# A minibinder for a bacterial NifU N-terminal domain

The target was a bacterial NIF system FeS cluster assembly protein containing a NifU N-terminal domain: MRSPKHFGRMNNPTSAVCIKGPCGDEMEFYLVINDGIIEEVKFYTDGCISTIACGEVAARLAQGKSINEVLDISPGKVKQILKELPQTHSHCSILAVCTLHRAVADFLLKNKF

The starting binder, 89 residues long, was: VVTDKEYYKWYLEQLRELIEEIARAFRRLARKLEEPPEPPPDDDDEEERERLRRLDRLTRKVYMKLKKKARKFEKELREEEREERRRRR

In silico complex, binder last:
């Protein structure tokens, strides 16, 4: 079993958001964005091991990508990579991707010109 | 307990909210780019305007991509609802 490399919180991120999903689980994403490239990604969640796994996959997919490329990440792609995610936990990929995309959007929305 | 269908509907609502927020942002950007610099522009003004042009292009691209994702996801949700109804009959 491999340790999640992106699990944890970040000091002084370019963008940070916290989203509470309908099931009550919360996920936080922290990004460092330079010149439109995602240089660092961290995430935190109070959810189960499946939620942590989805967050880690979403973070690994986002690392090194442009903002535009990060928006191509989907809940289906995260599920596909994990393959062994139980069907009863498939919505964990939705929470992870939603939180990641909100973090990317927060960067654009805070950039006041 | 939250069903998968409720989670998918929640996700679609999150995408729609994001689209509206991004649309407001790029409209503000477009208005700012239409304003001429008041004093004679210098090299710093020109660099800042070029930065804003790049940000405008990126924000518009993000807007269009999010709209496309929401439309695709909505279509998939409707298809799953039709399949579910067939199984219940």
């Amino acid at each position: 079993m491999r340790s999640p490399k992106h699990f944890g919180r970040m000091n002084n991120p370019t963008s940070a958001v916290c989203i509470k999903g309908p099931c009550g689980d919360e996920m936080e994403f922290y990004l460092v964005i330079n010149d439109g490239i995602i240089e660092e990604v961290k995430f935190y969640t109070d959810g189960c091991i499946s939620t942590i796994a989805c967050g880690e996959v979403a973070a690994r997919l986002a690392q090194g990508k442009s903002i535009n490329e990060v928006l191509d990440i989907s809940p289906g792609k995260v599920k596909q990579i994990l393959k062994e995610l139980p069907q009863t936990h498939s919505h964990c990929s939705i929470l992870a991707v939603c939180t990641l995309h909100r973090a990317v959007a927060d960067f654009l929305l805070k950039n006041k010109f | 307990v939250v069903t998968d269908k409720e989670y998918y509907k929640w996700y679609l609502e999150q995408l729609r909210e994001l689209i509206e927020e991004i649309a407001r942002a790029f409209r503000r950007l477009a208005r700012k780019l239409e304003e001429p610099p008041e004093p004679p522009p210098d090299d710093d003004d020109e660099e800042e305007r070029e930065r804003l042009r790049r940000l405008d292009r990126l924000t518009r691209k993000v807007y269009m991509k999010l709209k496309k994702k929401a439309r695709k996801f909505e279509k998939e949700l409707r298809e799953e609802e039709r399949e579910e109804r067939r199984r219940r009959r």

The site ran from a patch around the target's P22, C23 and I94, along the helix bearing C98, R102 and L108, to the terminal F113. The binder's first helix followed that path, while its second reached the target's I67, L71 and D72.

All the structures and binding changes here came from a computational model, and none was measured. Each variant carried binder mutations made on the reference, the best design up to that point.

## The target's tail and the pocket at I67

When R51V was introduced, binding was predicted to weaken. On the binder's second helix, arginine had grazed the target's N111 and F113, and valine kept no stable contact. The binder's L29 gained contact with the target's K112, but a long, polar side chain may have suited the exposed tail better. The starting design remained the reference.

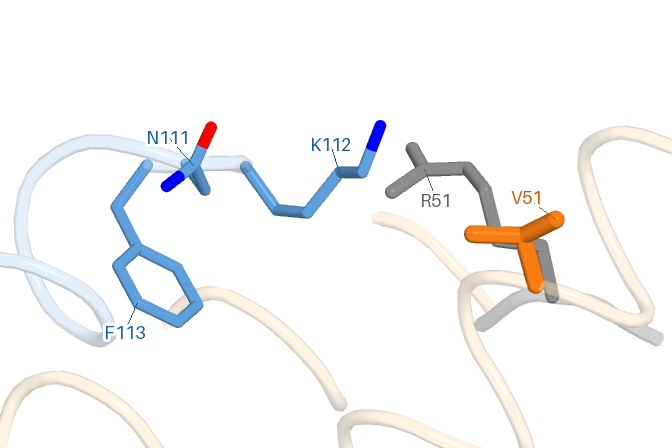
R51V beside the target's N111, K112 and F113, with the old side chain gray, the new one orange and target residues blue. The close-ups each come from a single predicted structure, whose polar contacts are dashed; some don't hold up in repeat predictions, and the text doesn't count them.

Predicted binding with L29I held about level, so the reference stood. Leucine on the first helix had rested against the target's F113, and isoleucine lost that contact, which apparently contributed little.

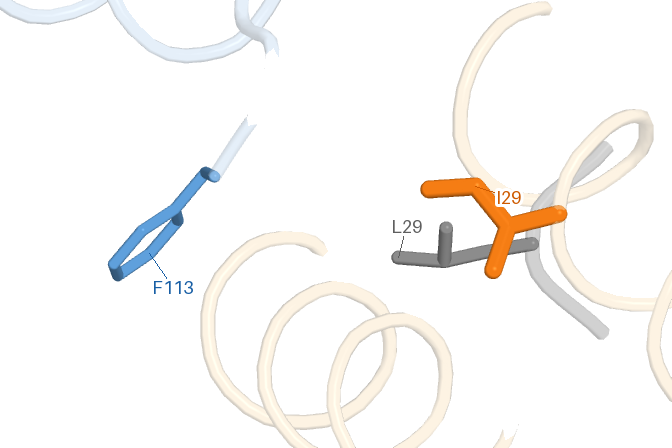
L29I with the target's F113.

What E48S+L58N did to predicted binding was lower it sharply, and the pair was dropped. Neither residue at binder position 48 engaged the target. L58 had nestled against the target's I67 and L108, contacts that asparagine lost, and the first helix gave up contacts with the target's R102, A105 and L109. A polar amide facing hydrophobic side chains was the likelier culprit, though it was not tested alone.

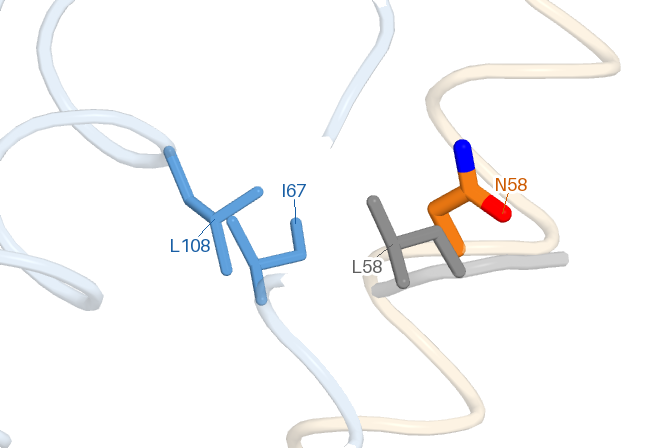
L58N with the target's I67 and L108.

When L58F went in, binding was expected to weaken, and it too was set aside. Phenylalanine lost the target's I67 and only brushed L108. Being hydrophobic was apparently not enough here, and leucine's size and shape seemed to matter.

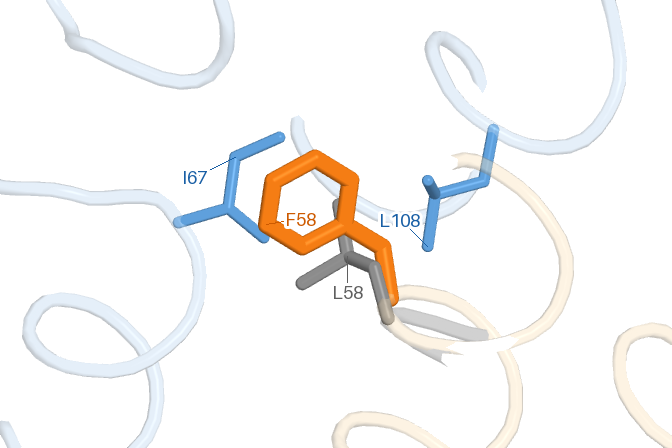
L58F with the target's I67 and L108.

## The patch around P22 and I94

Modelled binding with Y11G+L52I worsened, leaving the reference unchanged. On the first helix, Y11 had covered the target's P75, I94 and C98, whereas glycine scarcely reached I94 and C98. Position 52, on the second helix, touched the target's F113 with either side chain. That pointed to the missing ring, or to glycine's tendency to loosen a helix, without isolating either.

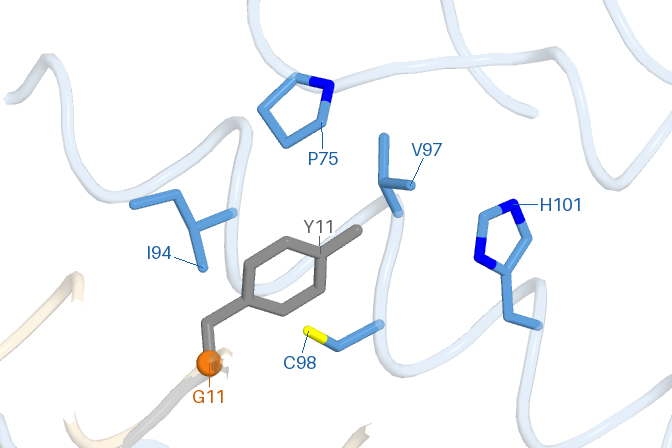
Y11G with the target's P75, I94, V97, C98 and H101.

What Y8H did to predicted binding was raise it, and this variant became the reference. Tyrosine on the first helix had leaned on the target's I94, which the smaller histidine only skimmed. The binder's E17 also lost its salt bridge to the target's R102. The contacts did not explain the gain.

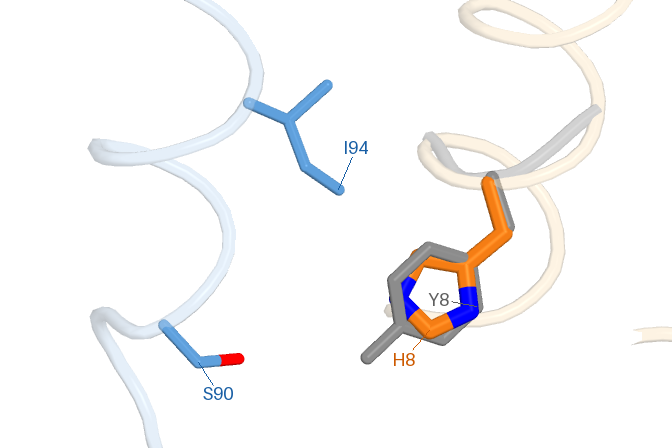
Y8H with the target's S90 and I94.

When Y7W+K69I was added, binding was predicted to improve, and both mutations were carried forward. Tryptophan on the first helix kept tyrosine's contacts with the target's P22, C23, H91 and I94, and extended to G21 and L95. On the second helix, isoleucine stayed against the target's L71 but gave up lysine's hydrogen bond to its backbone. A broader ring covering a largely nonpolar patch was a plausible explanation, although the credit belonged to the pair.

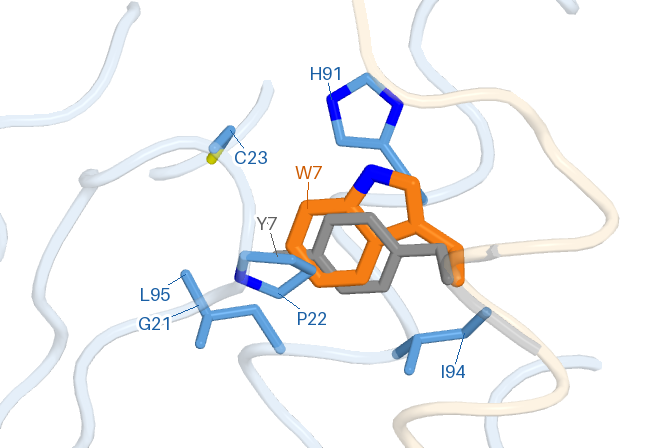
Y7W with the target's G21, P22, C23, H91, I94 and L95.

## Around R102 and out to F113

Computed binding with L18V+R51E worsened, and neither mutation was kept. Midway along the first helix, leucine had touched the target's R102 and A105, while the shorter valine reached only R102. Position 51 had no lasting contact before or after, and the binder's W10 gained the target's L95. Either the lost reach or the charge reversal could have been responsible.

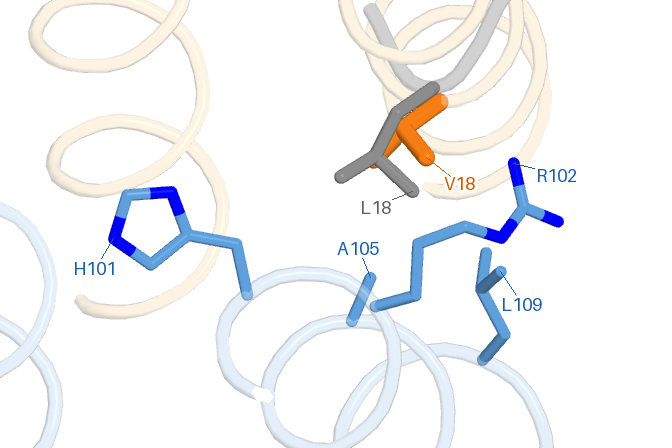
L18V with the target's H101, R102, A105 and L109.

What E17R did to predicted binding was leave it about where it was, so the reference stayed. This first-helix glutamate was by then only marginally in touch with the target's R102, and arginine made no stable contact. Like charges might have repelled, but the flexible side chain could presumably turn toward solvent.

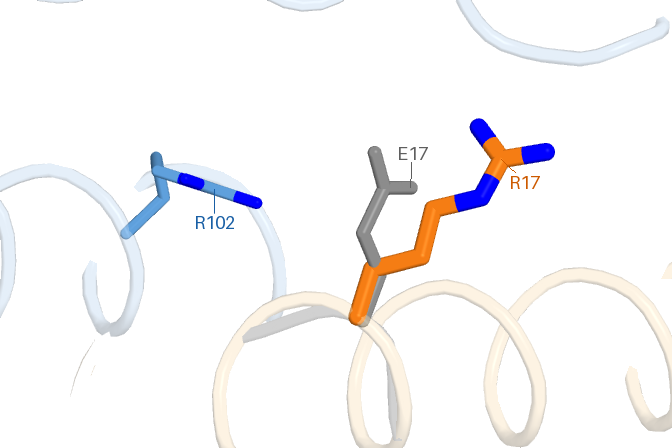
E17R with the target's R102.

When L29K+R51Y was introduced, binding was predicted to weaken greatly, and the pair was discarded. Neither original residue held a firm contact in this reference. Lysine now lay against the target's F113, and tyrosine grazed F107. The binder's H8 and A25 gained contacts with the target's I94 and F113, respectively, but its E21 lost L109 and its I22 lost L108. The first helix may have shifted, though neither mutation could be singled out.

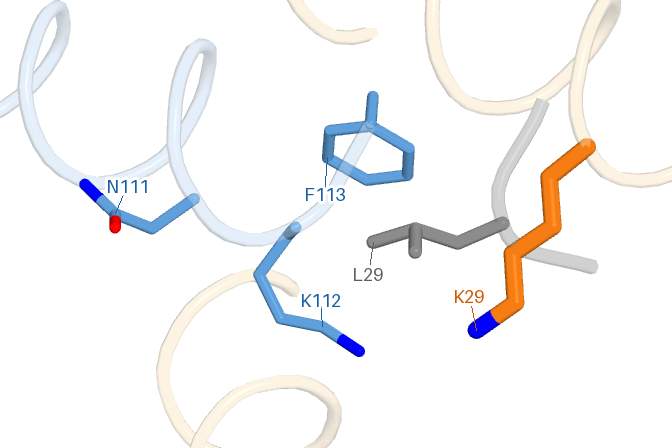
L29K with the target's N111, K112 and F113.

Expected binding with L29I, now tried on the updated reference, held, and leucine was retained. This time isoleucine touched the target's F113 where leucine had not. The contact had come and gone with little effect, which suggested a peripheral role.

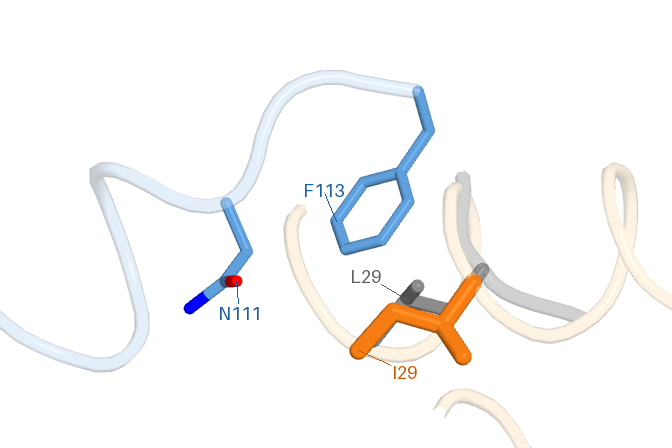
L29I with the target's N111 and F113.

## Between L71 and the target's long helix

What W10Q+V62F did to predicted binding was cut it steeply, so the reference stood. On the first helix, W10 had spanned the target's I19, G21, P22, I94 and C98, and glutamine kept only P22. The binder's V2 and W7 also lost contacts in that patch. On the second helix, phenylalanine kept valine's contacts with the target's L71 and L108, added I67, V104 and A105, and made a backbone hydrogen bond to N68. Losing the tryptophan may have outweighed those additions, or the new ring may have wedged the binder out of place.

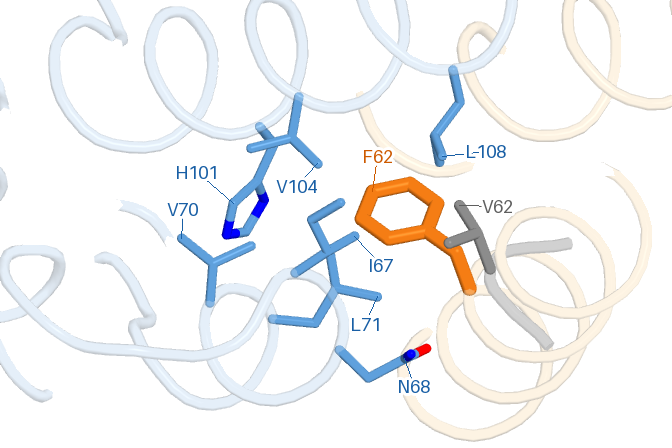
V62F with the target's I67, N68, V70, L71, H101, V104 and L108.

When L66W went in, binding was expected to weaken, and it was not kept. Leucine on the second helix had just brushed the target's L71. Tryptophan pressed against L71, H101 and A105 and hydrogen-bonded to H101. The binder's L18 traded the target's A105 for H101, and its R51 bonded to the backbone of the target's K112. Crowding was possible, but these richer contacts did not account for the decline.

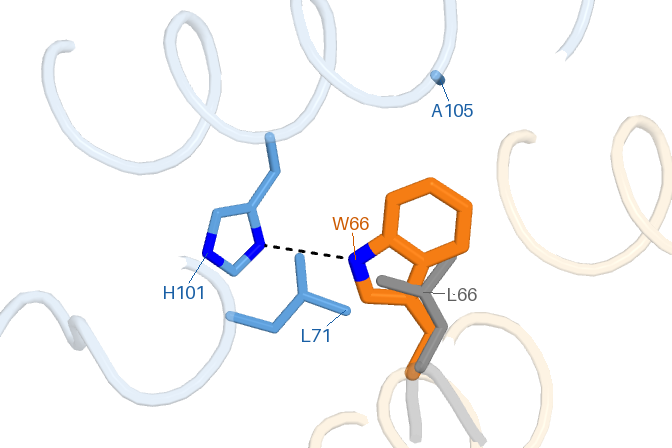
L66W with the target's L71, H101 and A105.

Modelled binding with L18I+A25L improved, making this variant the reference. Both mutations lay on the first helix. Isoleucine kept the target's R102 and exchanged A105 for H101. Alanine had hardly reached the target's L109, whereas leucine settled against L108, L109 and F113. The binder's Y11 and R51 gained hydrogen bonds to the target's H101 and K112 backbone, respectively, while its K65 lost one to N68. Filling a hydrophobic gap at position 25 was an attractive explanation, but the mutations were not separated.

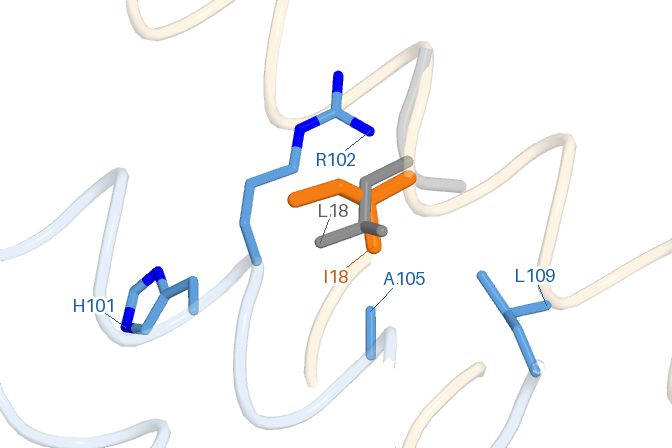
L18I with the target's H101, R102, A105 and L109.

What L29I+L66F did to predicted binding was leave it roughly unchanged, and the reference stayed. Position 29 touched the target's F113 either way, and phenylalanine added the target's H101 to leucine's contact with L71. The binder's I18 gained the target's A105, but its I22 lost A105, L108 and L109. The gains and losses may have cancelled.

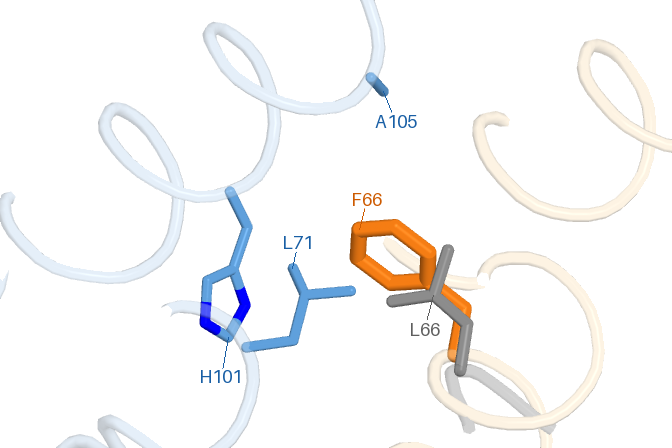
L66F with the target's L71, H101 and A105.

When K61A+L66F was introduced, binding was predicted to stay about the same, and the pair was not adopted. Alanine removed lysine's faint contact between the second helix and the target's N68. Phenylalanine reached from the target's L71 to H101 and A105. The binder's I18 again gained A105, while its I22 lost A105 and L108 and its E17 lost the salt bridge to R102. Once more, a ring at 66 seemed to redistribute contacts without net benefit.

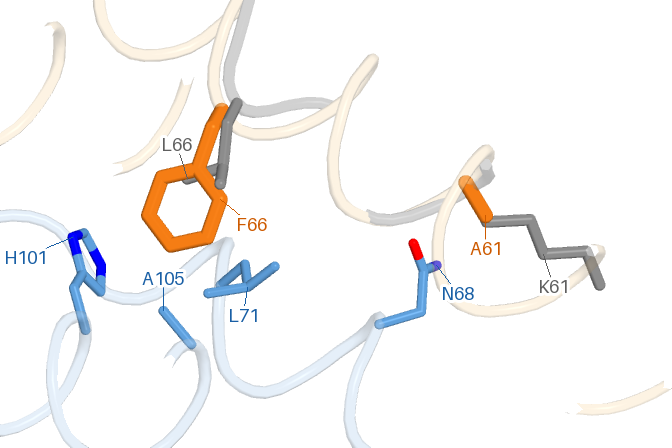
L66F and K61A with the target's N68, L71, H101 and A105.

## What the target asked of a binder

The best design carried Y7W+Y8H+L18I+A25L+K69I. It was predicted to bind far better than the start, with a confidently modelled interface: VVTDKEWHKWYLEQLREIIEEIARLFRRLARKLEEPPEPPPDDDDEEERERLRRLDRLTRKVYMKLKKIARKFEKELREEEREERRRRR

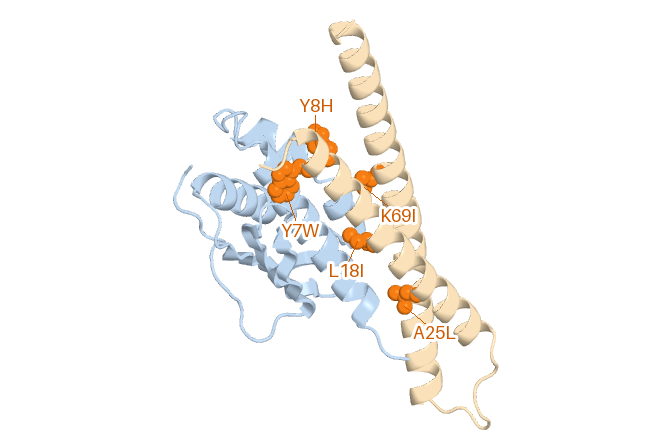
The whole final complex, with the target pale blue, the binder pale orange and side chains that differ from the start as orange spheres.

The predictions favored large aromatics at binder positions 7, 10 and 11, covering the target's surface around P22, I94 and C98, with histidine preferred over tyrosine at 8. Farther along, they favored medium-sized aliphatic side chains: I18 against the target's H101 and R102, and I22 and L25 around its L108 and L109. The binder's L58, V62, L66 and I69 lined the target's I67, L71 and L108. Much of this evidence came from paired mutations or retained contacts, so individual contributions remained uncertain.

Polar residues completed the modelled interface, with the binder's E21 pairing with the target's R102, its K65 with D72, and its R51 bonding to N111 and K112. Arginine at 51 looked worth keeping, since every variant that replaced it fared worse. By contrast, position 17 tolerated a charge reversal and 29 accepted isoleucine.

The predictions argued against replacing leucine at 58 with either a polar residue or a ring, against stripping the aromatics from 10 and 11, and against tryptophan at 66. They favored side chains that fitted the available space, since extra contacts alone were no guarantee of better predicted binding.